# Fitting a nanobody to a Chloroflexota glutaredoxin domain

A protein surface that mixes aliphatic and charged side chains poses an awkward problem: a binder has to cover the hydrocarbon while leaving nearby charges with either water or a partner. The site on this target, a glutaredoxin domain-containing protein from unclassified Chloroflexota, was of that kind, with leucines and isoleucines among glutamates, a lysine and an arginine, spread over helices and adjoining loops.

Target sequence: MSSEAPYVLYHRLADPASAAIRAKIVEAGLKPLVDFQNVEGDGADAFAARGGRAVPALWDGKRLHQGSDAVRLALGAIIASGEQQK

Starting binder, a 125-residue nanobody (VHH): QVQLVESGGGLVQAGGSLRLSCAASGSIFGIVNMGWYRQAPGKQRELVAAINIFPDPNYADSVKGRFTISRGNAKNTVYLQMNSLSVEDTAVYYCAAKVLVTSRRTGRFKSYTYWGQGTQVTVSS

Modelled complex:
């Protein structure tokens, strides 16, 4: 079955920066929209193909945002772009 | 639904301090932003300070260095420490929370903003 998540987080399990980002994505309720792919496993080939050089990295469907600060900024922009209702 | 309970407002002399508190309850999973807005008579509601899950806290220029927003040990509580108050800070202060609701089925999300009822801060000269 193809992935339905519009975003991919490339991460390493033992990396503290990756762990911090994973925790915040779960806390924000964003996990249904973000597929976590381990660059030491199933995510290795896609990460390399997308020019990946550092984790954590976020693929937003167009660009790869690499490094903890870039990922945080990208996630903030995604949250801000969502529809607002009362 | 999210309910926000504010406290700490009141009357204070210029130069004084107040600490506002806001606690969120109800369906609080997915809170991505909590903060304080204020509205003075005849003016539009404006951001004062907010704590975001991404990125770090932000402040209005007019309160930088005087006001500090912080989060309590429970992730559903925020505080606004207001120091060096002046008459220009007189306003109704509102707590607000943005909650993100996602749907894996559609791959979409919506955000909802909930507001407290407001607490009056009055600074006398």
């Amino acid at each position: 079955m193809s992935s339905e998540a519009p975003y991919v987080l490339y991460h390493r399990l033992a990396d503290p920066a990756s762990a911090a980002i994973r925790a915040k994505i779960v806390e924000a309720g964003l996990k249904p929209l973000v597929d976590f792919q381990n660059v030491e496993g199933d995510g290795a080939d896609a990460f390399a193909a997308r020019g990946g050089r550092a984790v954590p990295a976020l693929w937003d469907g167009k660009r790869l945002h690499q490094g903890s600060d870039a990922v945080r900024l990208a996630l903030g922009a995604i949250i801000a772009s969502g529809e607002q209702q009362k | 639904q999210v309910q926000l309970v504010e406290s700490g407002g009141g009357l204070v002399q210029a130069g004084g301090s107040l600490r506002l508190s806001c606690a969120a309850s109800g369906s609080i999973f997915g809170i991505v932003n909590m903060g304080w807005y204020r509205q003075a008579p005849g003016k539009q509601r404006e951001l004062v300070a907010a704590i975001n899950i991404f990125p770090d806290p932000n402040y209005a220029d007019s309160v930088k260095g005087r006001f500090t927003i912080s989060r309590g040990n429970a992730k559903n509580t925020v505080y606004l420490q207001m120091n060096s108050l002046s008459v220009e800070d007189t306003a109704v202060y509102y707590c607000a929370a943005k909650v993100l609701v996602t749907s894996r089925r559609t791959g979409r999300f919506k955000s909802y903003t909930y507001w407290g009822q407001g607490t009056q801060v009055t600074v006398s000269s």

Numbering is sequential along each chain and follows no antibody scheme. All structures and outcomes here are computed predictions that have not been verified by measurement.

In the starting model, the binder's CDR1 and CDR2 lay against the target's helices, between them reaching Lys24, Glu27, Ala28, Arg72, Leu75 and Ile79. CDR3 covered target residues Leu30, Pro32, Leu33, Ile78 and Ile79 and extended to the C-terminal loop, while the framework's Arg71 and Lys75 made salt bridges to target Glu27. Each round tested one replacement in the binder against the best design so far.

## Round 1: p.Gly107Phe

In CDR3, p.Gly107Phe rendered the binder less potent in predicted binding. Gly107 had only grazed the target's Pro6 and Leu33, and with phenylalanine the complex could not be modelled reliably. A rigid ring may have been hard to accommodate there, but no contacts were available to confirm it.

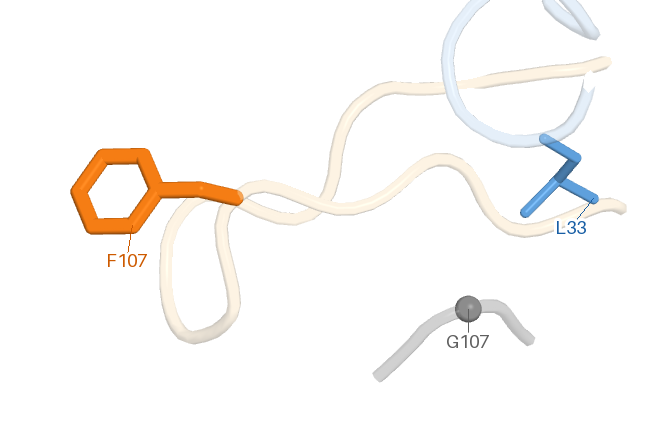
The p.Gly107Phe variant laid onto the earlier pose near target Leu33, with the old residue in gray, the new side chain in orange and the target in blue. Throughout, dashed lines are the polar contacts of just the one model drawn; a bond that most other predictions lack is treated as absent in the text.

## Round 2: p.Ile53Phe

In the model, p.Ile53Phe in CDR2 appeared to compromise binding. Ile53 had rested against Lys24, Glu27 and Ala28 on one face of a target helix, whereas the variant found no well-defined placement. A flat ring probably suited that surface less well than a compact, branched chain.

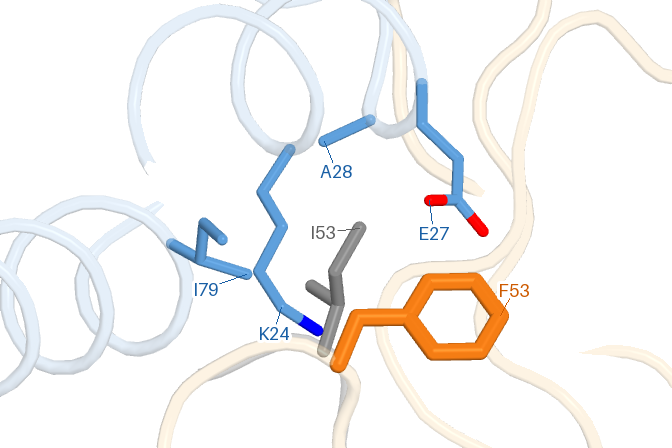
The p.Ile53Phe variant laid onto the earlier pose, with target Lys24, Glu27, Ala28 and Ile79.

## Round 3: p.Ile53Tyr

The p.Ile53Tyr variant was predicted to bind the target worse. A hydroxyl could in principle have paired with target Lys24 or Glu27, but no dependable binding mode emerged. With both aromatics losing, ring size or shape was the likelier difficulty, and Ile53 stayed.

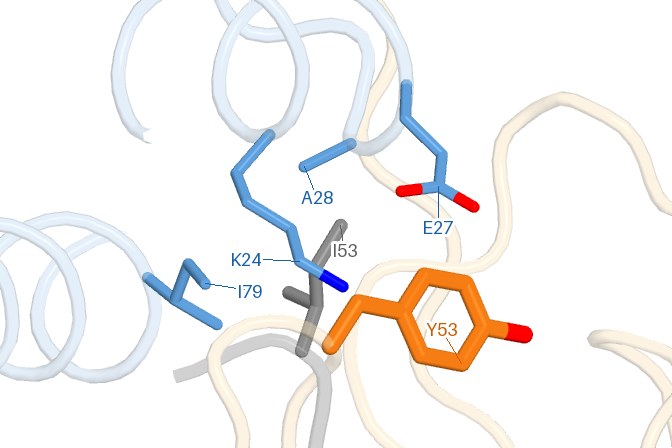
The p.Ile53Tyr replacement beside target Lys24, Glu27, Ala28 and Ile79.

## Round 4: p.Phe54Gly

The computed effect of p.Phe54Gly on binding was detrimental. This CDR2 ring had spanned two target helices, touching Lys24 on one and Arg72, Leu75 and Ile79 on the other. Without it the binder's position became uncertain, presumably because glycine offered nothing to cover that hydrocarbon surface.

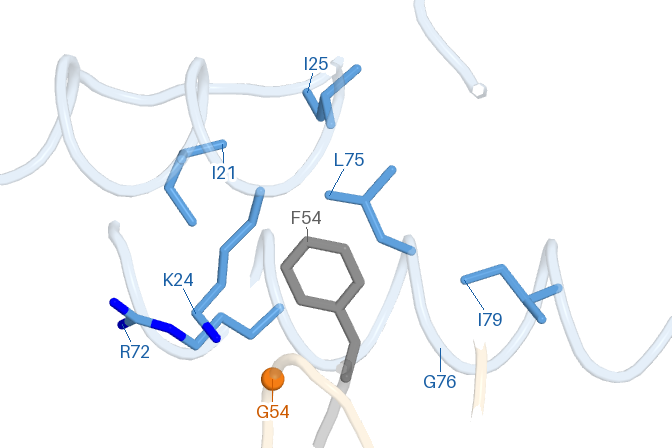
The p.Phe54Gly variant laid onto the earlier pose, among target residues including Lys24, Arg72, Leu75 and Ile79.

## Round 5: p.Ser111Thr

When p.Ser111Thr was introduced into CDR3, predicted binding improved. Ser111 had hydrogen-bonded to the backbone of target Glu83, while Thr111 merely brushed target Ile79 and Gly82. Those contacts did not explain the gain, though threonine's branching may have steadied the loop. The replacement was carried forward.

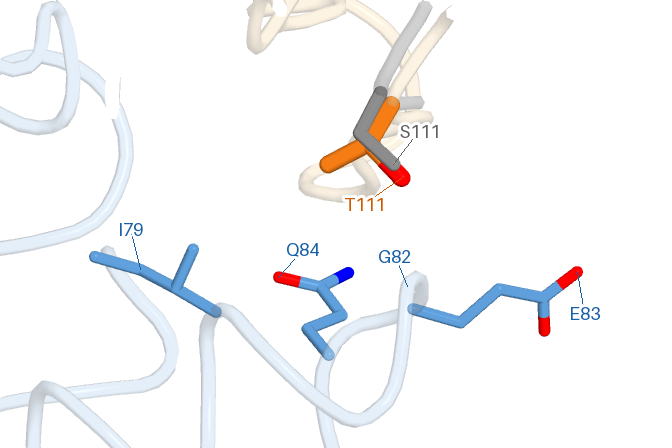
The p.Ser111Thr replacement with target Ile79, Gly82, Glu83 and Gln84.

## Round 6: p.Leu100Asp

For p.Leu100Asp in CDR3, the calculation gave a large loss in binding relative to the best design so far. Leu100 had sat against target Leu30, and the variant yielded no trustworthy complex. A carboxylate facing a leucine would be expected to lose its water with no partner to compensate.

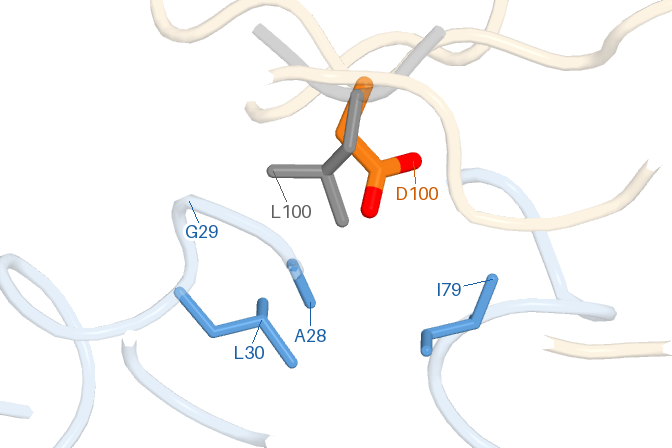
The p.Leu100Asp variant laid onto the earlier pose, with target Ala28, Gly29, Leu30 and Ile79.

## Round 7: p.Gly107Leu

The p.Gly107Leu replacement made the binder far more potent in modelled binding. Where glycine had scarcely reached target Pro6 and Leu33, leucine settled against Leu33 and Glu4. It probably buried additional nonpolar surface with a shape that fitted better than the phenylalanine of round 1. Leu107 joined Thr111 in the best design so far.

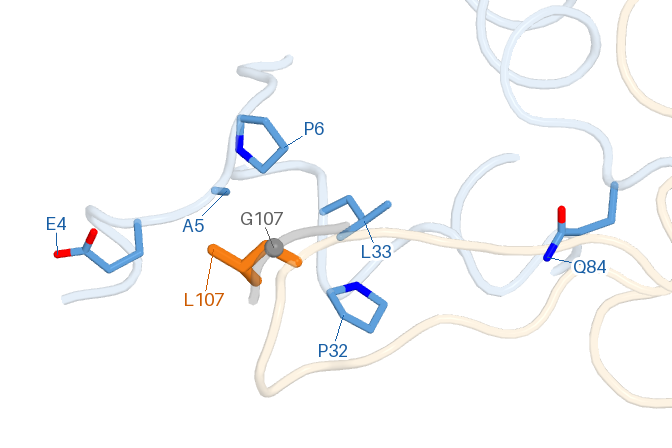
The p.Gly107Leu replacement among target residues including Glu4, Pro6, Pro32 and Leu33.

## Round 8: p.Phe109Leu

By the prediction, p.Phe109Leu in CDR3 appeared to compromise binding severely. Leucine touched the same target residues as the ring had (Leu33, Ile78, Ile79 and Gly82) and added a main-chain hydrogen bond to Glu83. Elsewhere, however, binder Thr102 lost target Pro32, and binder Thr111 lost a contact it had by then acquired with Glu83. The smaller side chain may have filled the patch less completely and shifted the loop.

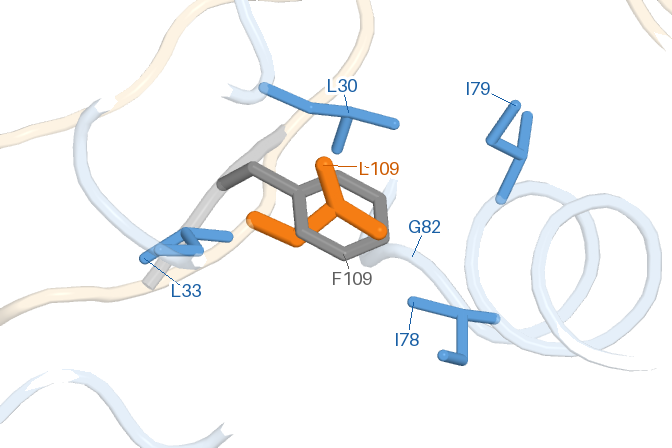
The p.Phe109Leu replacement with target Leu30, Leu33, Ile78, Ile79 and Gly82.

## Round 9: p.Arg108Trp

The p.Arg108Trp variant bound worse in the model. Both side chains at this CDR3 position only skimmed target Leu33, so the indole gained no real packing. Binder Thr102 again parted from target Pro32, which suggested an indirect effect on the loop.

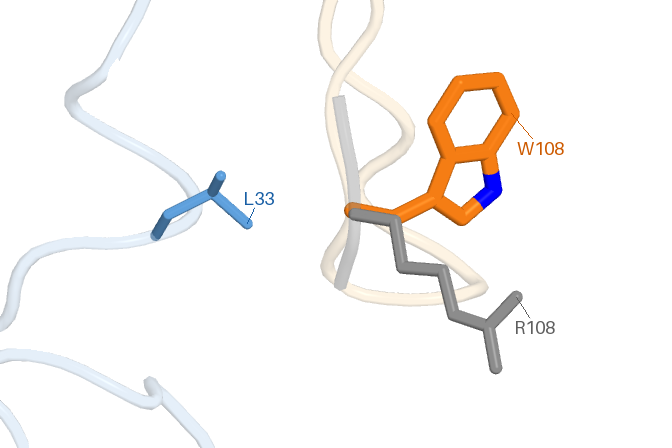
The p.Arg108Trp replacement near target Leu33.

## Round 10: p.Lys110Thr

The predicted effect of p.Lys110Thr on binding was about neutral. In this background neither residue at this CDR3 position held a persistent contact with the target, which probably explained why removing the charge mattered little. Lys110 was retained.

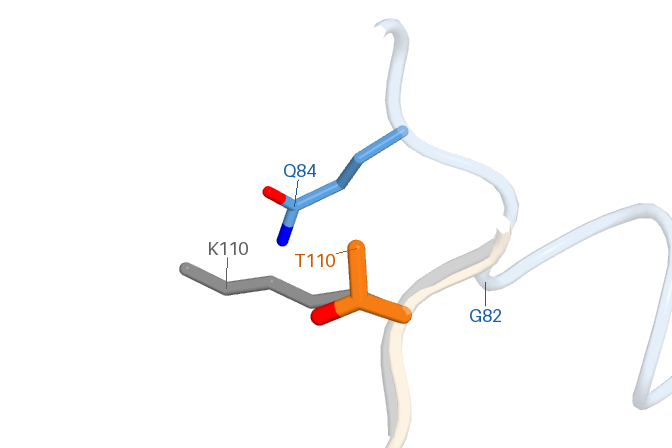
The p.Lys110Thr replacement near target Gly82 and Gln84.

## Round 11: p.Val32Leu

With p.Val32Leu introduced into CDR1, computed binding weakened sharply. The binder's Val32 had nestled against target Ala28 and Ile79, and the leucine variant could not be placed with confidence. The space probably had little room for a longer side chain, even an equally nonpolar one.

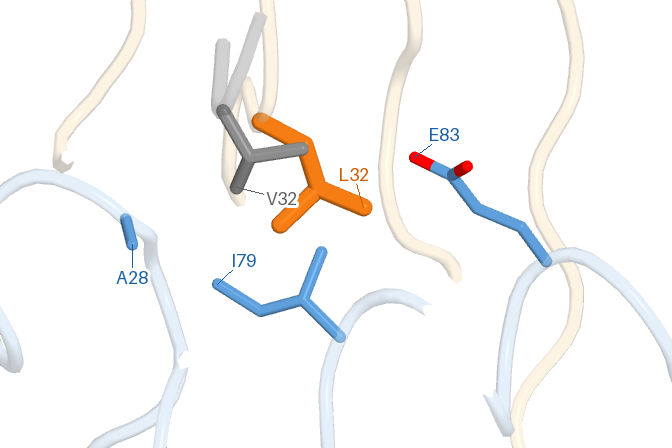
The p.Val32Leu replacement with target Ala28, Ile79 and Glu83.

## Round 12: p.Phe109Gln

Modelling the binding of p.Phe109Gln gave a large loss against the best design so far. Glutamine still touched target Leu33 and Gly82, and it made hydrogen bonds to the backbone of Ile78 and, through its own main chain, Glu83. The ring's packing against Ile78 and Ile79 was gone, however, and target Glu83 lost both a salt bridge from binder Lys98 and its contact with binder Thr111. As with leucine, extra hydrogen bonding apparently could not replace a broad aromatic face.

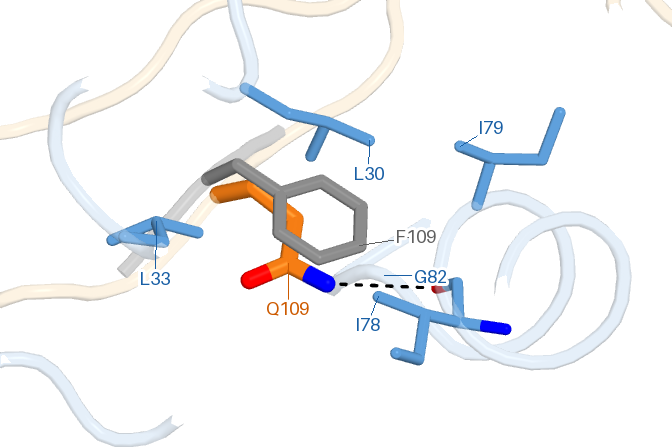
The p.Phe109Gln replacement with target Leu30, Leu33, Ile78, Ile79 and Gly82.

## Round 13: p.Leu107Ile

The p.Leu107Ile replacement left the binder far less potent in predicted binding. Leucine had lain against target Glu4 and Leu33, whereas its isomer gave no reliable arrangement of the complex. Since size and hydrophobicity hardly changed, moving the branch next to the backbone was the likely cause.

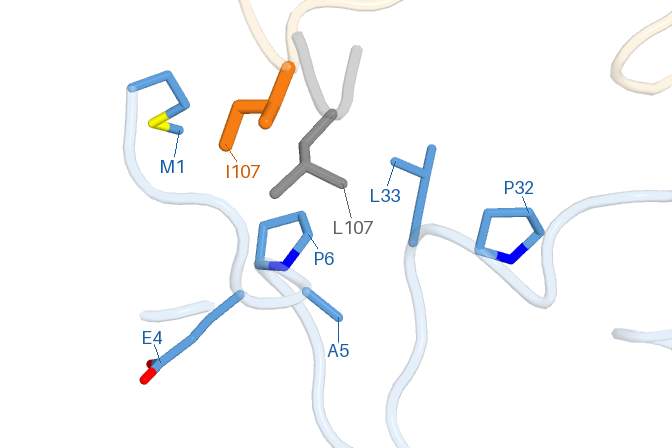
The p.Leu107Ile replacement among target residues including Glu4, Pro6, Pro32 and Leu33.

## Round 14: p.Phe54Gln

In the calculation, p.Phe54Gln appeared to impair binding greatly. Phe54 by now contacted target Ile25 as well as Lys24, Arg72, Leu75 and Ile79, and with glutamine the binding mode was unresolved. Together with the glycine result, this suggested that the position needed both bulk and nonpolar character.

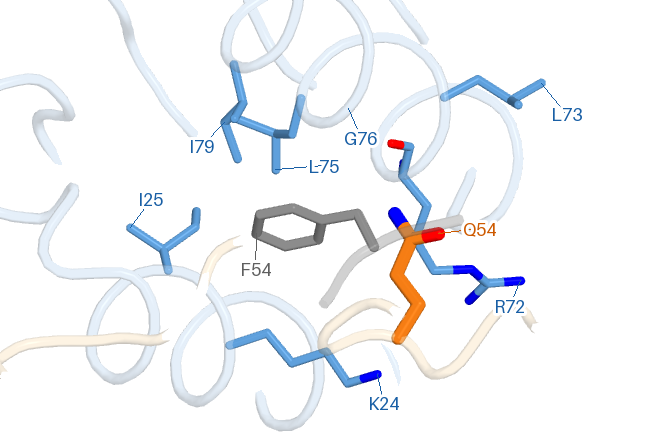
The p.Phe54Gln variant laid onto the earlier pose, among target residues including Lys24, Ile25, Arg72, Leu75 and Ile79.

## Round 15: p.Leu100Trp

The p.Leu100Trp variant was predicted to bind far worse. Leu100 had been seated against target Leu30 and Ile79, and tryptophan left the binder without a convincing placement. The indole was probably too large for a spot where aspartate had been too polar.

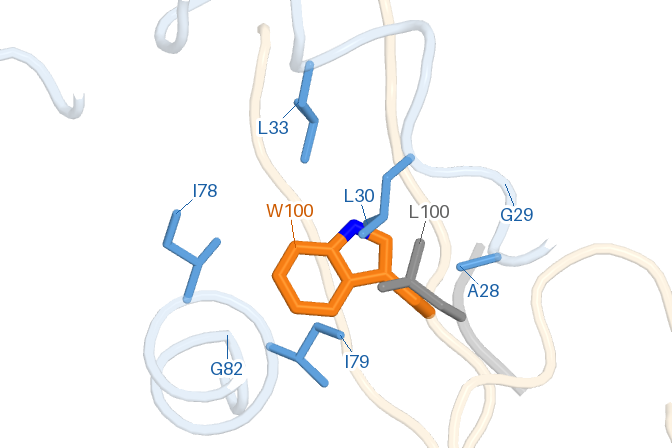
The p.Leu100Trp replacement among target residues including Leu30, Leu33, Ile78 and Ile79.

## Round 16: p.Asp56Asn

The modelled effect of p.Asp56Asn in CDR2 on binding was favorable. Asp56 had made no lasting contact, and Asn56 only lightly touched target Arg72, Leu73 and Gly76. Nearby, though, binder Phe54 gained a backbone hydrogen bond to Arg72 and packing against Gly76. Removing the charge may have let the loop lie closer to this helix.

In exchange, binder Ile53 stopped packing against target Lys24, and binder Lys98 and Thr111 both released target Glu83. Asn56 was carried forward with Leu107 and Thr111.

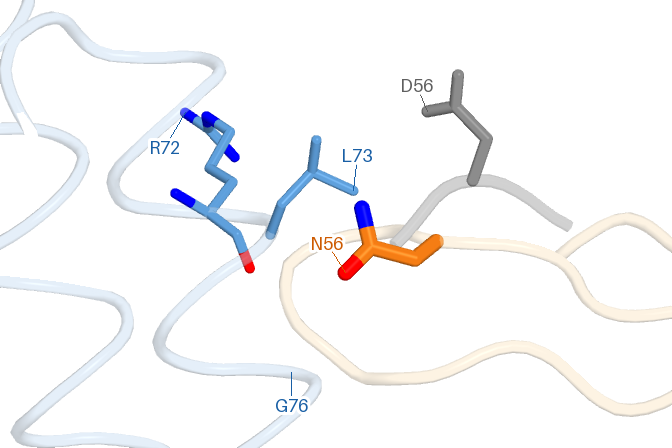
The p.Asp56Asn replacement beside target Arg72, Leu73 and Gly76.

## Round 17: p.Asn52Tyr

When p.Asn52Tyr was introduced into CDR2, predicted binding became much weaker. Asn52 had made glancing contact with target Gly76 and Ile79, and tyrosine made none that persisted. Its neighbors suffered too: binder Ile53 lost a backbone hydrogen bond to target Lys24, and Phe54 lost both interactions gained in round 16. The small asparagine probably helped to hold the loop in shape.

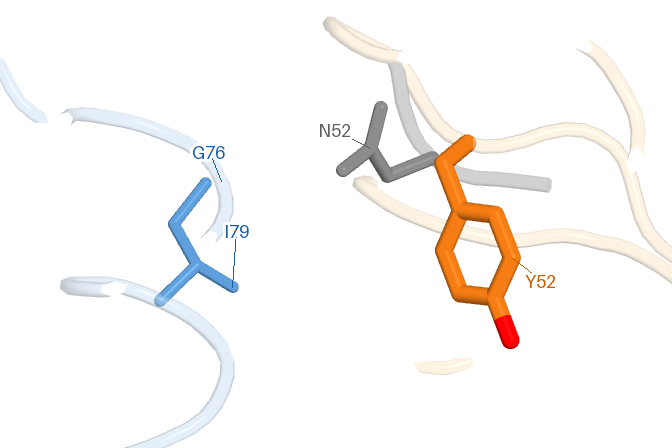
The p.Asn52Tyr replacement near target Gly76 and Ile79.

## Round 18: p.Leu107Ile

For p.Leu107Ile, now tested alongside Asn56, the result was a loss in computed binding relative to the best design so far. Isoleucine kept leucine's contacts with target Glu4 and Leu33 and added Pro6, while binder Lys98 and Thr111 regained target Glu83. The contacts therefore did not account for the loss. It was milder than in round 13, but both backgrounds favored leucine.

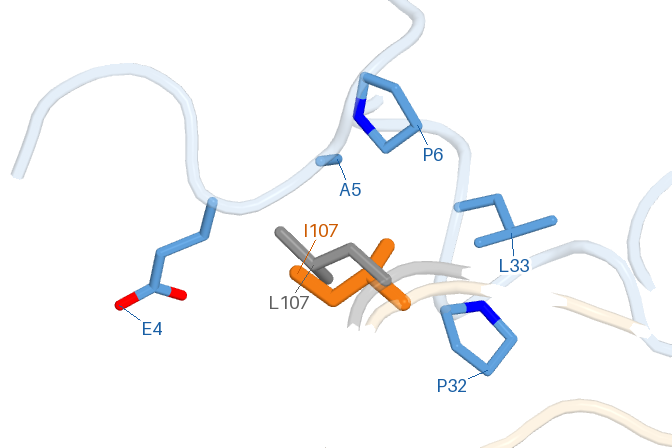
The p.Leu107Ile replacement with target Glu4, Ala5, Pro6, Pro32 and Leu33.

## Round 19: p.Arg104Lys

In CDR3, p.Arg104Lys rendered the binder neither appreciably more nor less potent in predicted binding. Both residues leaned on target Pro32, plausibly through the aliphatic stem that they share. Arg104 was kept.

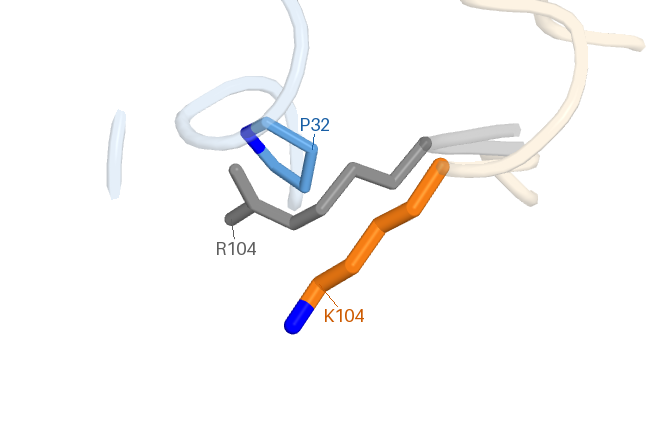
The p.Arg104Lys replacement beside target Pro32.

## The resulting design

The best design overall carried p.Asp56Asn, p.Gly107Leu and p.Ser111Thr. It was predicted to bind far better than the starting nanobody, and its interface was modelled with confidence.

Final sequence: QVQLVESGGGLVQAGGSLRLSCAASGSIFGIVNMGWYRQAPGKQRELVAAINIFPNPNYADSVKGRFTISRGNAKNTVYLQMNSLSVEDTAVYYCAAKVLVTSRRTLRFKTYTYWGQGTQVTVSS

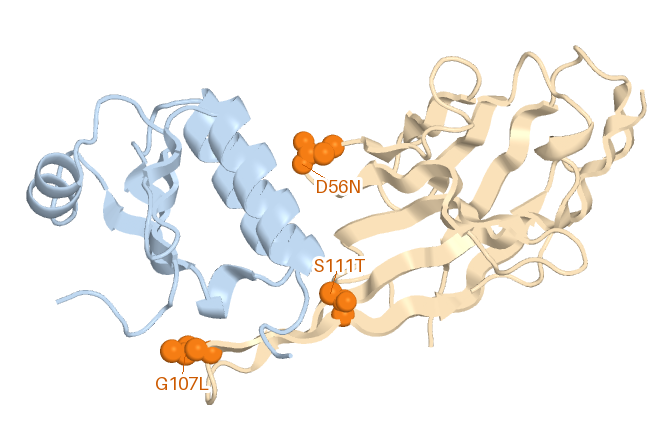
The whole final complex, with the target in pale blue, the binder in pale orange and the side chains that differ from the start as orange spheres.

## What this target wants from a binder

The predictions favored a closely fitted nonpolar cluster around target Ile79, which binder Val32, Phe54, Leu100 and Phe109 all touched. Among the residues tried, they preferred phenylalanine at binder positions 54 and 109, the short valine at 32, and leucine at 100. Flanking that cluster, they favored isoleucine at 53, against target Glu27 and Ala28, and specifically leucine at 107, against target Glu4 and Leu33.

At the binder's margins, the models preferred small, neutral, polar residues: Asn52, Asn56 and Thr111. Positions 104 and 110 each tolerated the one alternative tested. The salt bridge from binder Lys75 to target Glu27 was present at both start and finish, but its contribution was never probed.

The predictions argued against aromatic rings at binder positions 52, 53, 100, 107 and 108, a longer chain at 32, a carboxylate at 56 or 100, branching next to the backbone at 107, and giving up either interface phenylalanine. Side-chain shape appeared to matter as much as hydrophobicity, and additional contacts alone did not guarantee better predicted binding.